# Mutating a minibinder against ribosomal protein bS16

Target, bacterial small ribosomal subunit protein bS16: MVRIRLRRIGSKGKPFYRIVVADQRAPRNGKYIDLIGTYDPLQDPPEISIDEEKINKWISNGAQPSDSVSSLMKTKGIEVK

Starting minibinder, 65 residues: GEYEIDDDQIKVIPLTAMVDGYLLNIALIRDKDGYVLVPAVPVDGSKPKLDYEEVRRIAIEKANQ

Folding the sequences together gives this model.
């Protein structure tokens, strides 16, 4: 089963986020299959980048977004199908 | 180096708040290091220029209530 997950990377006080597609059988911080989006809150202006076409394509193929990813999609007006 | 926090250690808190006359749909990302604001969108679909430090402060205050 493939999941869409939110990951925080970077250092303390310098967060950077990735939205990734990963096999649920893989280690939590293991390799990911695809990169769906990023968020760098330290940019000016701060921008979240979510590839709507990619995320919906993965979901249509059976990928399951986590609660965190689902909440982000809703807040950004991206419909979960 | 770098450190990684996976999804099960991260919580996204959806909330609404009134800031500078706009009702905003807000997402706060909470992890072990604190809160991070995701840029908010007004409920009415407008795109005003907002003071995001003020938005963040108000959102965190509301989330702690």
């Amino acid at each position: 089963m493939v999941r869409i997950r939110l990951r925080r990377i970077g250092s303390k006080g310098k967060p950077f986020y990735r939205i990734v597609v990963a096999d649920q059988r893989a280690p939590r911080n293991g390799k990911y299959i695809d990169l769906i989006g990023t968020y760098d809150p330290l940019q000016d202006p701060p921008e979240i980048s979510i590839d709507e076409e990619k995320i919906n394509k993965w979901i249509s193929n059976g990928a399951q977004p986590s609660d965190s990813v689902s909440s982000l999609m809703k807040t950004k007006g991206i419909e979960v199908k | 180096g770098e450190y990684e926090i996976d999804d099960d250690q991260i919580k996204v808190i959806p909330l609404t708040a009134m800031v500078d006359g706009y009702l905003l749909n807000i997402a706060l990302i909470r992890d072990k290091d604190g809160y991070v604001l995701v840029p908010a969108v007004p409920v009415d679909g407008s795109k005003p220029k907002l003071d995001y430090e003020e938005v963040r402060r108000i959102a965190i205050e509301k989330a702690n209530q």

The site on the target had a basic side, where R5, R7 and R8 lay along a strand near R28 in a loop. Its more hydrophobic side ran from Y17 past Y39 and I48 to a helix bearing S71, L72, T75 and K76. The binder laid its acidic N-terminal loop along the basic side and its three strands across the rest.

All structures and outcomes here came from computational prediction rather than measurement, and real binding may differ. Each trial placed its mutations in the current lead, the best binder up to that point.

## The binder's strands and acidic loops

Trial 1 combined Y35F and S46A and was predicted to be severely damaging. Neither Y35 in the third strand nor S46 in a loop had held a steady target contact, and the variant could not be placed with confidence. The contacts did not explain the loss.

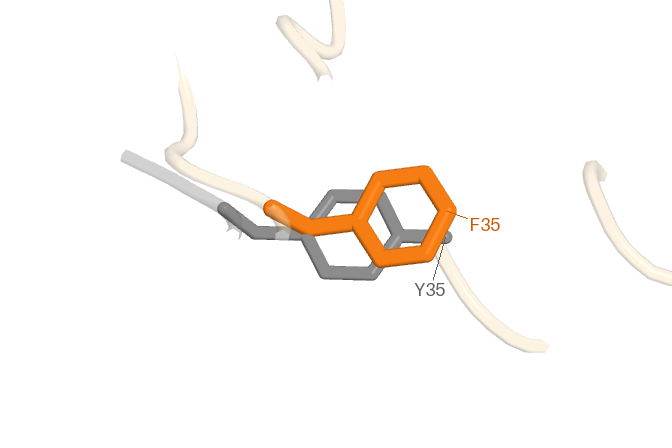
Y35F, with no target residue near enough to draw; close-ups show the old side chain in gray, the new in orange and target residues in blue. The close-ups each come from a single predicted structure, whose polar contacts are dashed; the text counts only contacts that most of the models share.

In trial 2, A27S and V38T weakened the modelled interaction. A27 in the second strand had rested on target T75, and V38 in the third on target Y39, I48 and L72. No reliable pose emerged, but hydroxyl groups may have been a poor match for this largely nonpolar patch.

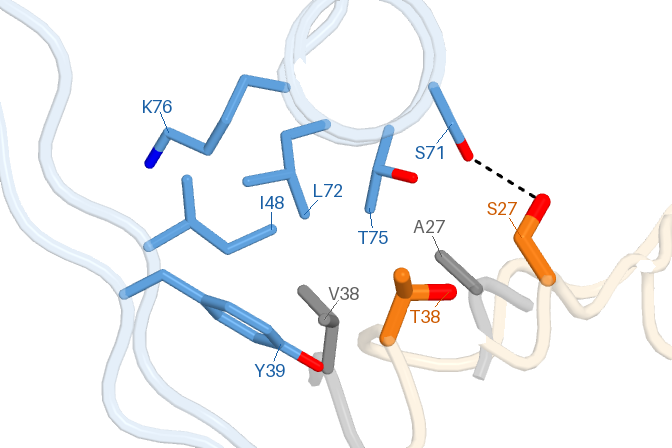
V38T and A27S with target Y39, I48, L72 and T75.

Trial 3, D6K with D33H, was inferior by the score. Both loop aspartates had formed salt bridges, D6 with target R5 and R7 and D33 with target R8. The new arrangement was uncertain, though a lysine among arginines would be expected to turn attraction into repulsion.

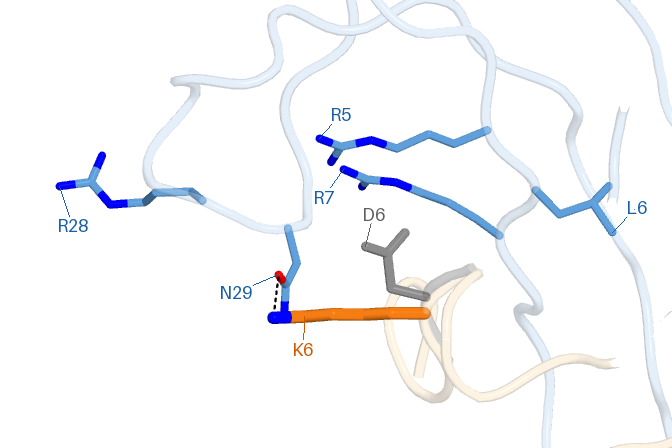
D6K beside target R5, R7 and R28.

With I5D and I10W in trial 4, the modelled interaction became much weaker. I5 in the N-terminal loop had lain against target R8, their backbones hydrogen bonded, while I10 in the first strand touched target L6 and R7. Lost packing or tryptophan's bulk could have been responsible, but there was no dependable pose to check.

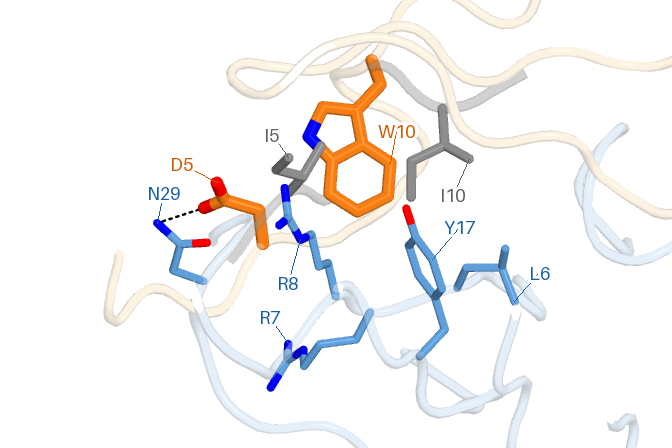
I5D and I10W near target L6, R7 and R8.

Trial 5 introduced Y35D and P39L, which were predicted to be advantageous and entered the current lead. In the third strand, P39 had touched target Y39 and P46 and made a backbone hydrogen bond to target K76. L39 instead packed against target E47, I48, T75 and K76, while D35 made no steady contact. Binder V38 gained a backbone hydrogen bond with target I48, binder Y52 reached target P45, and binder V36 moved from target P41 to P15. Replacing proline may have freed the strand to pair with the target while adding nonpolar reach, although neither mutation was tested alone.

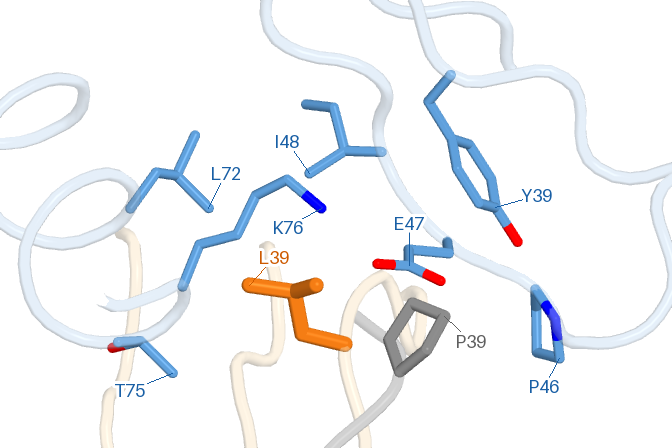
P39L among target Y39, P46, E47, I48, T75 and K76.

## The N-terminal loop and the sheet's packing face

Y3E, I26Q and I29E made trial 6 far inferior by the score. Y3 had covered target R8, G10 and S11, with a backbone hydrogen bond to that glycine. In the second strand, I29 had met target L6 and Y17, and I26 had grazed target T75. The variant had no trustworthy placement, perhaps because polar side chains replaced so much packing surface.

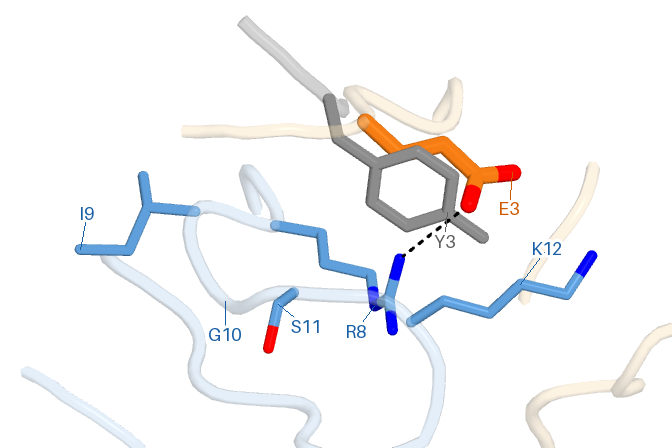
Y3E beside target R8, G10, S11 and K12.

Trial 7 carried E4R, I5A and L39F and was predicted to be damaging. E4 had packed against target I9 and N29, whereas R4 only brushed target R8 and N29. A5 kept the contacts with target R8, and F39 exchanged target E47 for P46. Some packing appeared elsewhere, but binder Y3 lost target G10 and binder V36 lost target P15 and Y17, suggesting a less favorable seating.

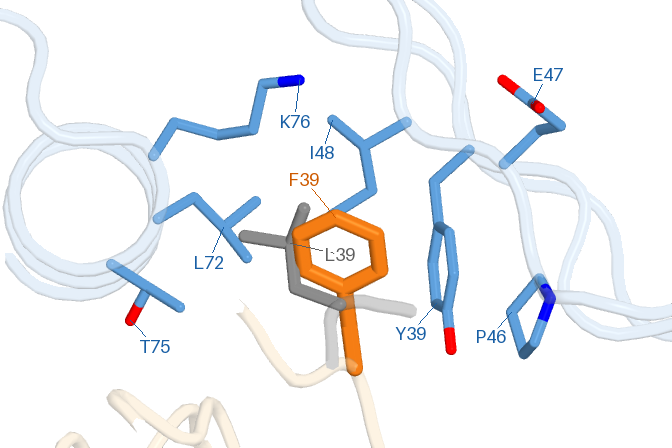
L39F with target P46, E47, I48, T75 and K76.

In trial 8, E4D, N25E and A27M left the modelled interaction far weaker. The shorter D4 only skimmed the target around I9 and N29. In the second strand, E25 packed against target T75 and M27 reached both L72 and T75, but binder L39 lost target E47, I48 and K76. Extra bulk at the target helix may have displaced the neighboring strand.

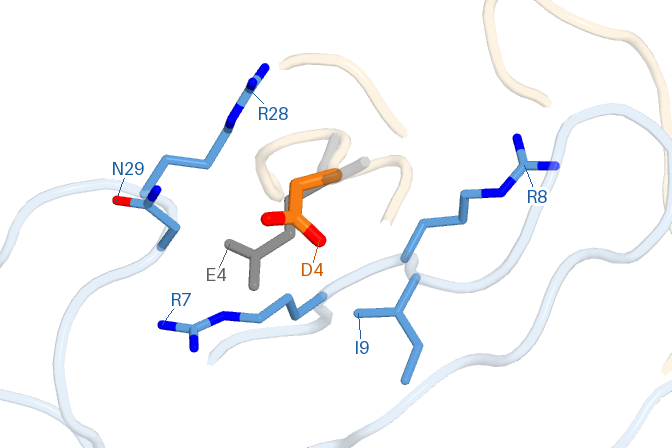
E4D near target R8, I9, R28 and N29.

Trial 9 tested Y3F, E4W and L39R, a set predicted to be highly damaging. It removed the hydroxyl of Y3, put a large ring near target I9, and placed a positive charge where leucine had met target I48 and K76. Repulsion from that lysine was plausible, but the pose was too uncertain to confirm it.

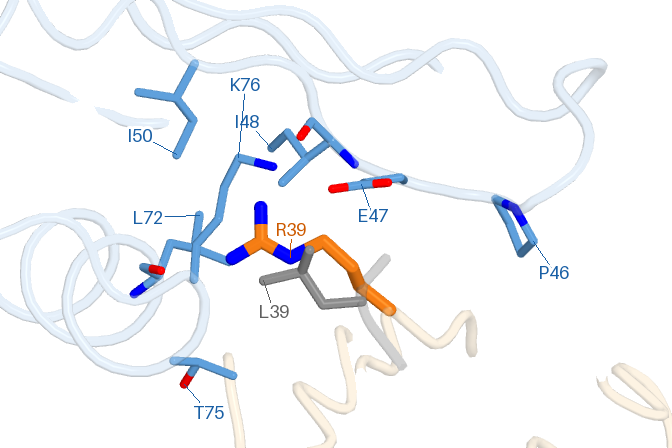
L39R laid onto the earlier design's pose, with target I48, L72, T75 and K76.

The I5V and D33Y mutations of trial 10 were inferior by the score. V5 preserved the backbone bond and packing with target R8. Y33 touched target R8 and K12 but could not form the aspartate's salt bridge, and binder Y3 lost its packing on target R8 and G10. New contacts along the binder's strands apparently did not compensate.

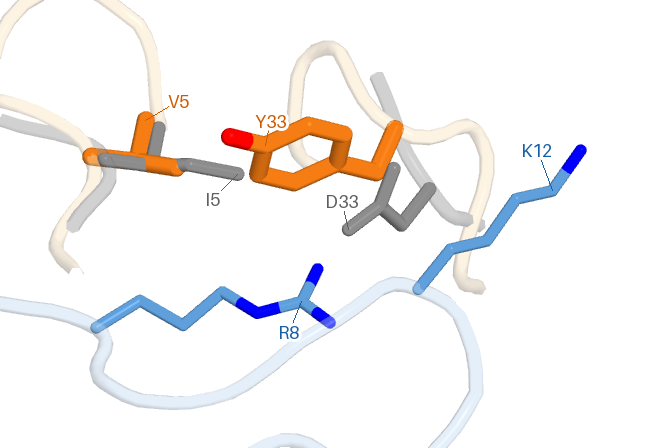
I5V and D33Y with target R8 and K12.

Trial 11 paired E4L with L37A; the modelled interaction got stronger, and this became the current lead. L4 lay against target R7 and I9, where glutamate had met I9 and N29. In the third strand, A37 packed against target Y17 and P41, replacing a backbone hydrogen bond to target Y39. Binder I29 gained packing on that tyrosine, and binder D6 regained a salt bridge with target R7. Leucine may have suited the nonpolar parts of the target strand, and alanine may have let the sheet settle closer. The bridge from binder D33 to target R8 disappeared, so it seemed dispensable.

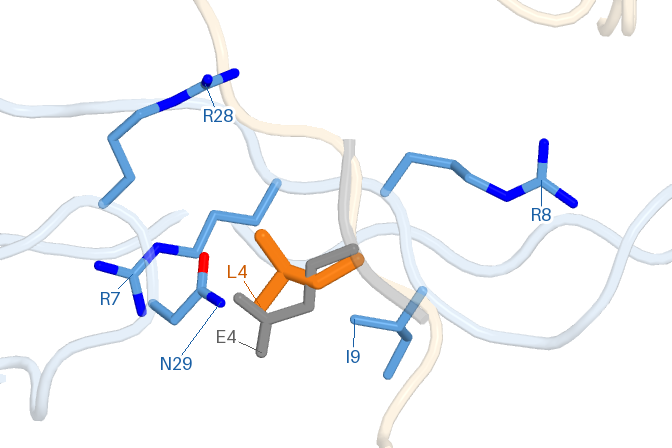
E4L beside target R7, I9 and N29.

Y3I and I10R, in trial 12, were predicted to be very damaging. The ring of Y3 had spanned target R8, G10, S11 and K12, and I10 had rested on target L6, R7 and R8. No confident complex was obtained. Losing the ring and adding an arginine beside other arginines were both possible causes.

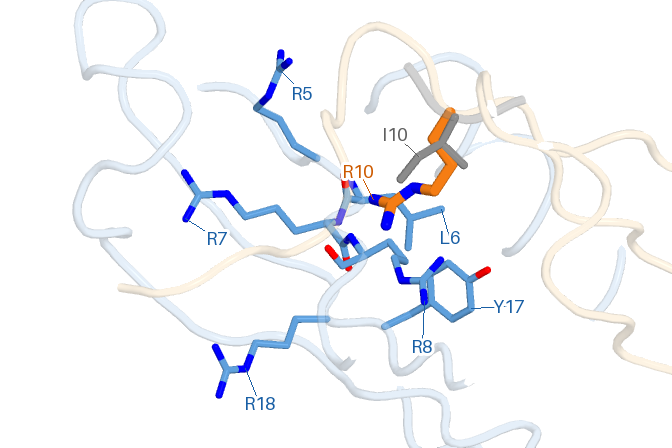
I10R laid onto the earlier design's pose, with target L6, R7 and R8.

Trial 13 made E2Q and Q9K, which were predicted to be tolerated, with essentially no change, and were not carried forward. These loop positions had only lightly touched target R18 and R28, respectively. Q2 made no steady contact, and K9 brought a like charge near target R28, perhaps at little cost because it sat at the periphery.

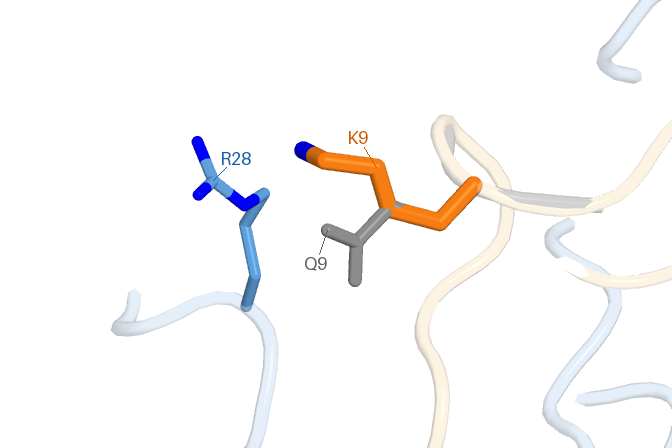
Q9K beside target R28.

## The target's helix and arginine cluster

In trial 14, A27L, L28V and V41E were superior by the score and were kept in the current lead. L27 extended alanine's contact with target T75 to S71 and L72, while position 28 stayed off the interface. V41 in the third strand had touched target T75, whereas E41 formed a salt bridge with target K76. Binder L39 gained a backbone hydrogen bond to target Y39, although binder V12 gave up target S71 and L72. Nonpolar cover for the helix and a matching charge beside it probably helped, but their shares could not be separated.

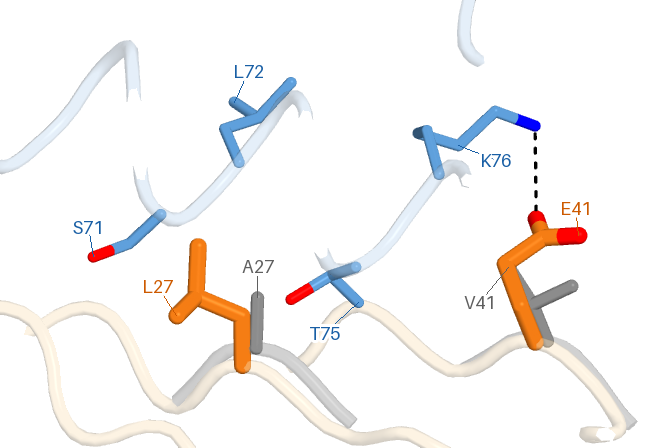
A27L and V41E with target S71, L72, T75 and K76.

Trial 15 joined D6K to E41D, and the modelled interaction weakened sharply. D6 had paired with target R5 and R7, and E41 with target K76. The pose was unresolved, but a second loss involving D6K supported a need for negative charge there. The shorter D41 might also have fallen short of the lysine.

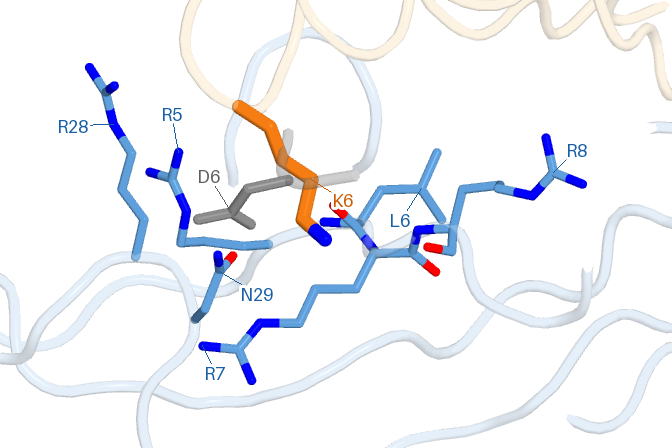
D6K laid onto the earlier design's pose, with target R5, R7 and R28.

For trial 16, Y3N and D7I were predicted to be strongly damaging. D7 in the N-terminal loop had hydrogen bonded to the backbone of target L6 and to target S66, which an isoleucine side chain cannot do. N3 lacked the ring that had covered the target loop around S11. The variant could not be positioned reliably.

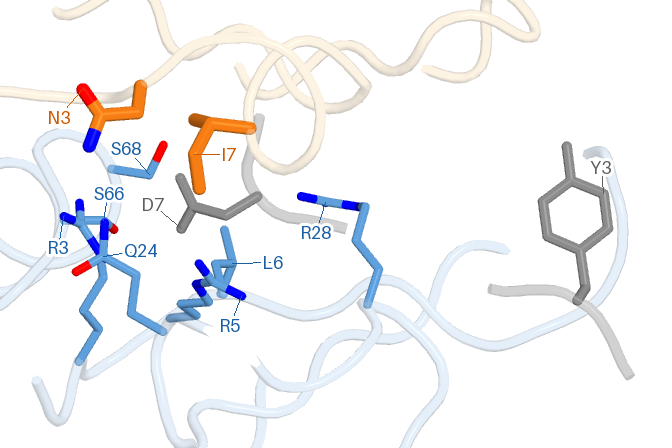
D7I and Y3N, with target R5, L6 and S66.

Trial 17, with Y3D, I5E and D7N, was far inferior by the score. Acids replaced side chains that had packed against target R8, and the aspartate bonded to target L6 and S66 became neutral. Although the geometry remained doubtful, the result suggested that extra negative charge could not stand in for specific packing and hydrogen bonds.

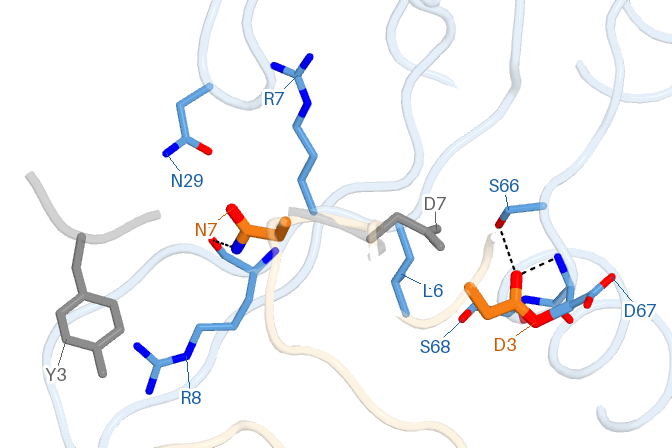
D7N and Y3D, with target L6, R7, R8 and S66.

D7I and N25I gave a much weaker modelled interaction in trial 18. N25 in the second strand had scarcely reached target T75, so removing the side-chain hydrogen bonds of D7 seemed the likelier cause. No credible pose was available to settle it.

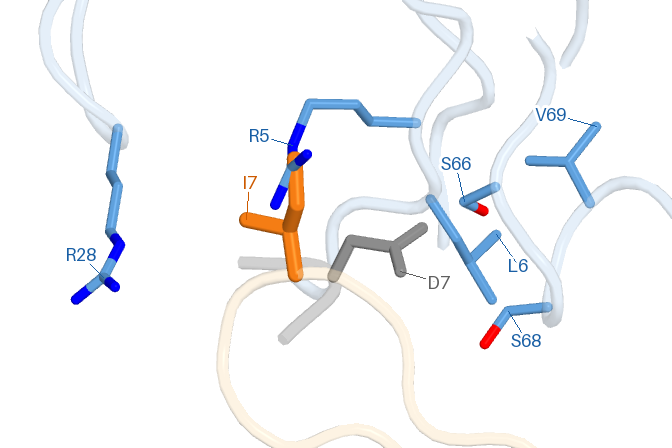
D7I laid onto the earlier design's pose, with target R5, L6 and S66.

## The whole interface

The best design was the lead from trial 14, carrying E4L, A27L, L28V, Y35D, L37A, P39L and V41E. It was far superior to the start by the score, and its interface was predicted with confidence. In this complex binder D35, initially without a steady contact, formed a salt bridge with target R8 and a hydrogen bond to the backbone of target G13.

Final sequence: GEYLIDDDQIKVIPLTAMVDGYLLNILVIRDKDGDVAVLAEPVDGSKPKLDYEEVRRIAIEKANQ

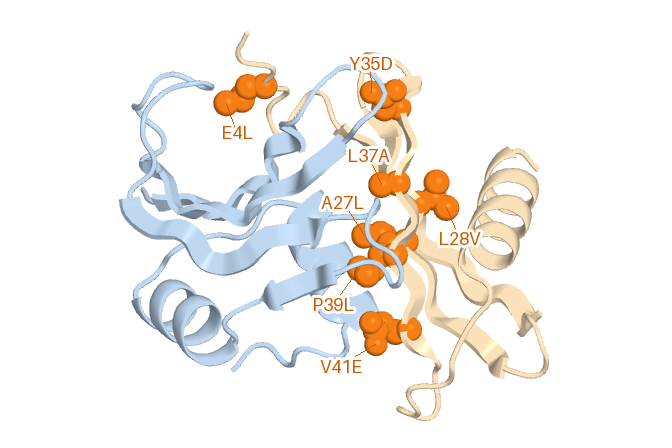
The whole final complex, with the target in pale blue, the binder in pale orange and side chains that differ from the start as orange spheres.

On the target's basic side, the predictions favored well-placed binder acids: D6 facing target R5 and R7, D8 facing target R28, D31 and D35 facing target R8, and D7 hydrogen bonding to target L6 and S66. Around them, they favored packing from binder Y3, L4, I5 and I10. On the more hydrophobic side, they favored binder leucines at 27 and 39, nonpolar I29 and V38, a small residue at 37, and a glutamate at 41 to meet target K76.

Because mutations always came in groups, these preferences remained inferences. The predictions disfavored designs that replaced binder Y3, I5 or D7, put positive charge at binder positions 6, 10 or 39, or made the sheet's nonpolar contacts polar.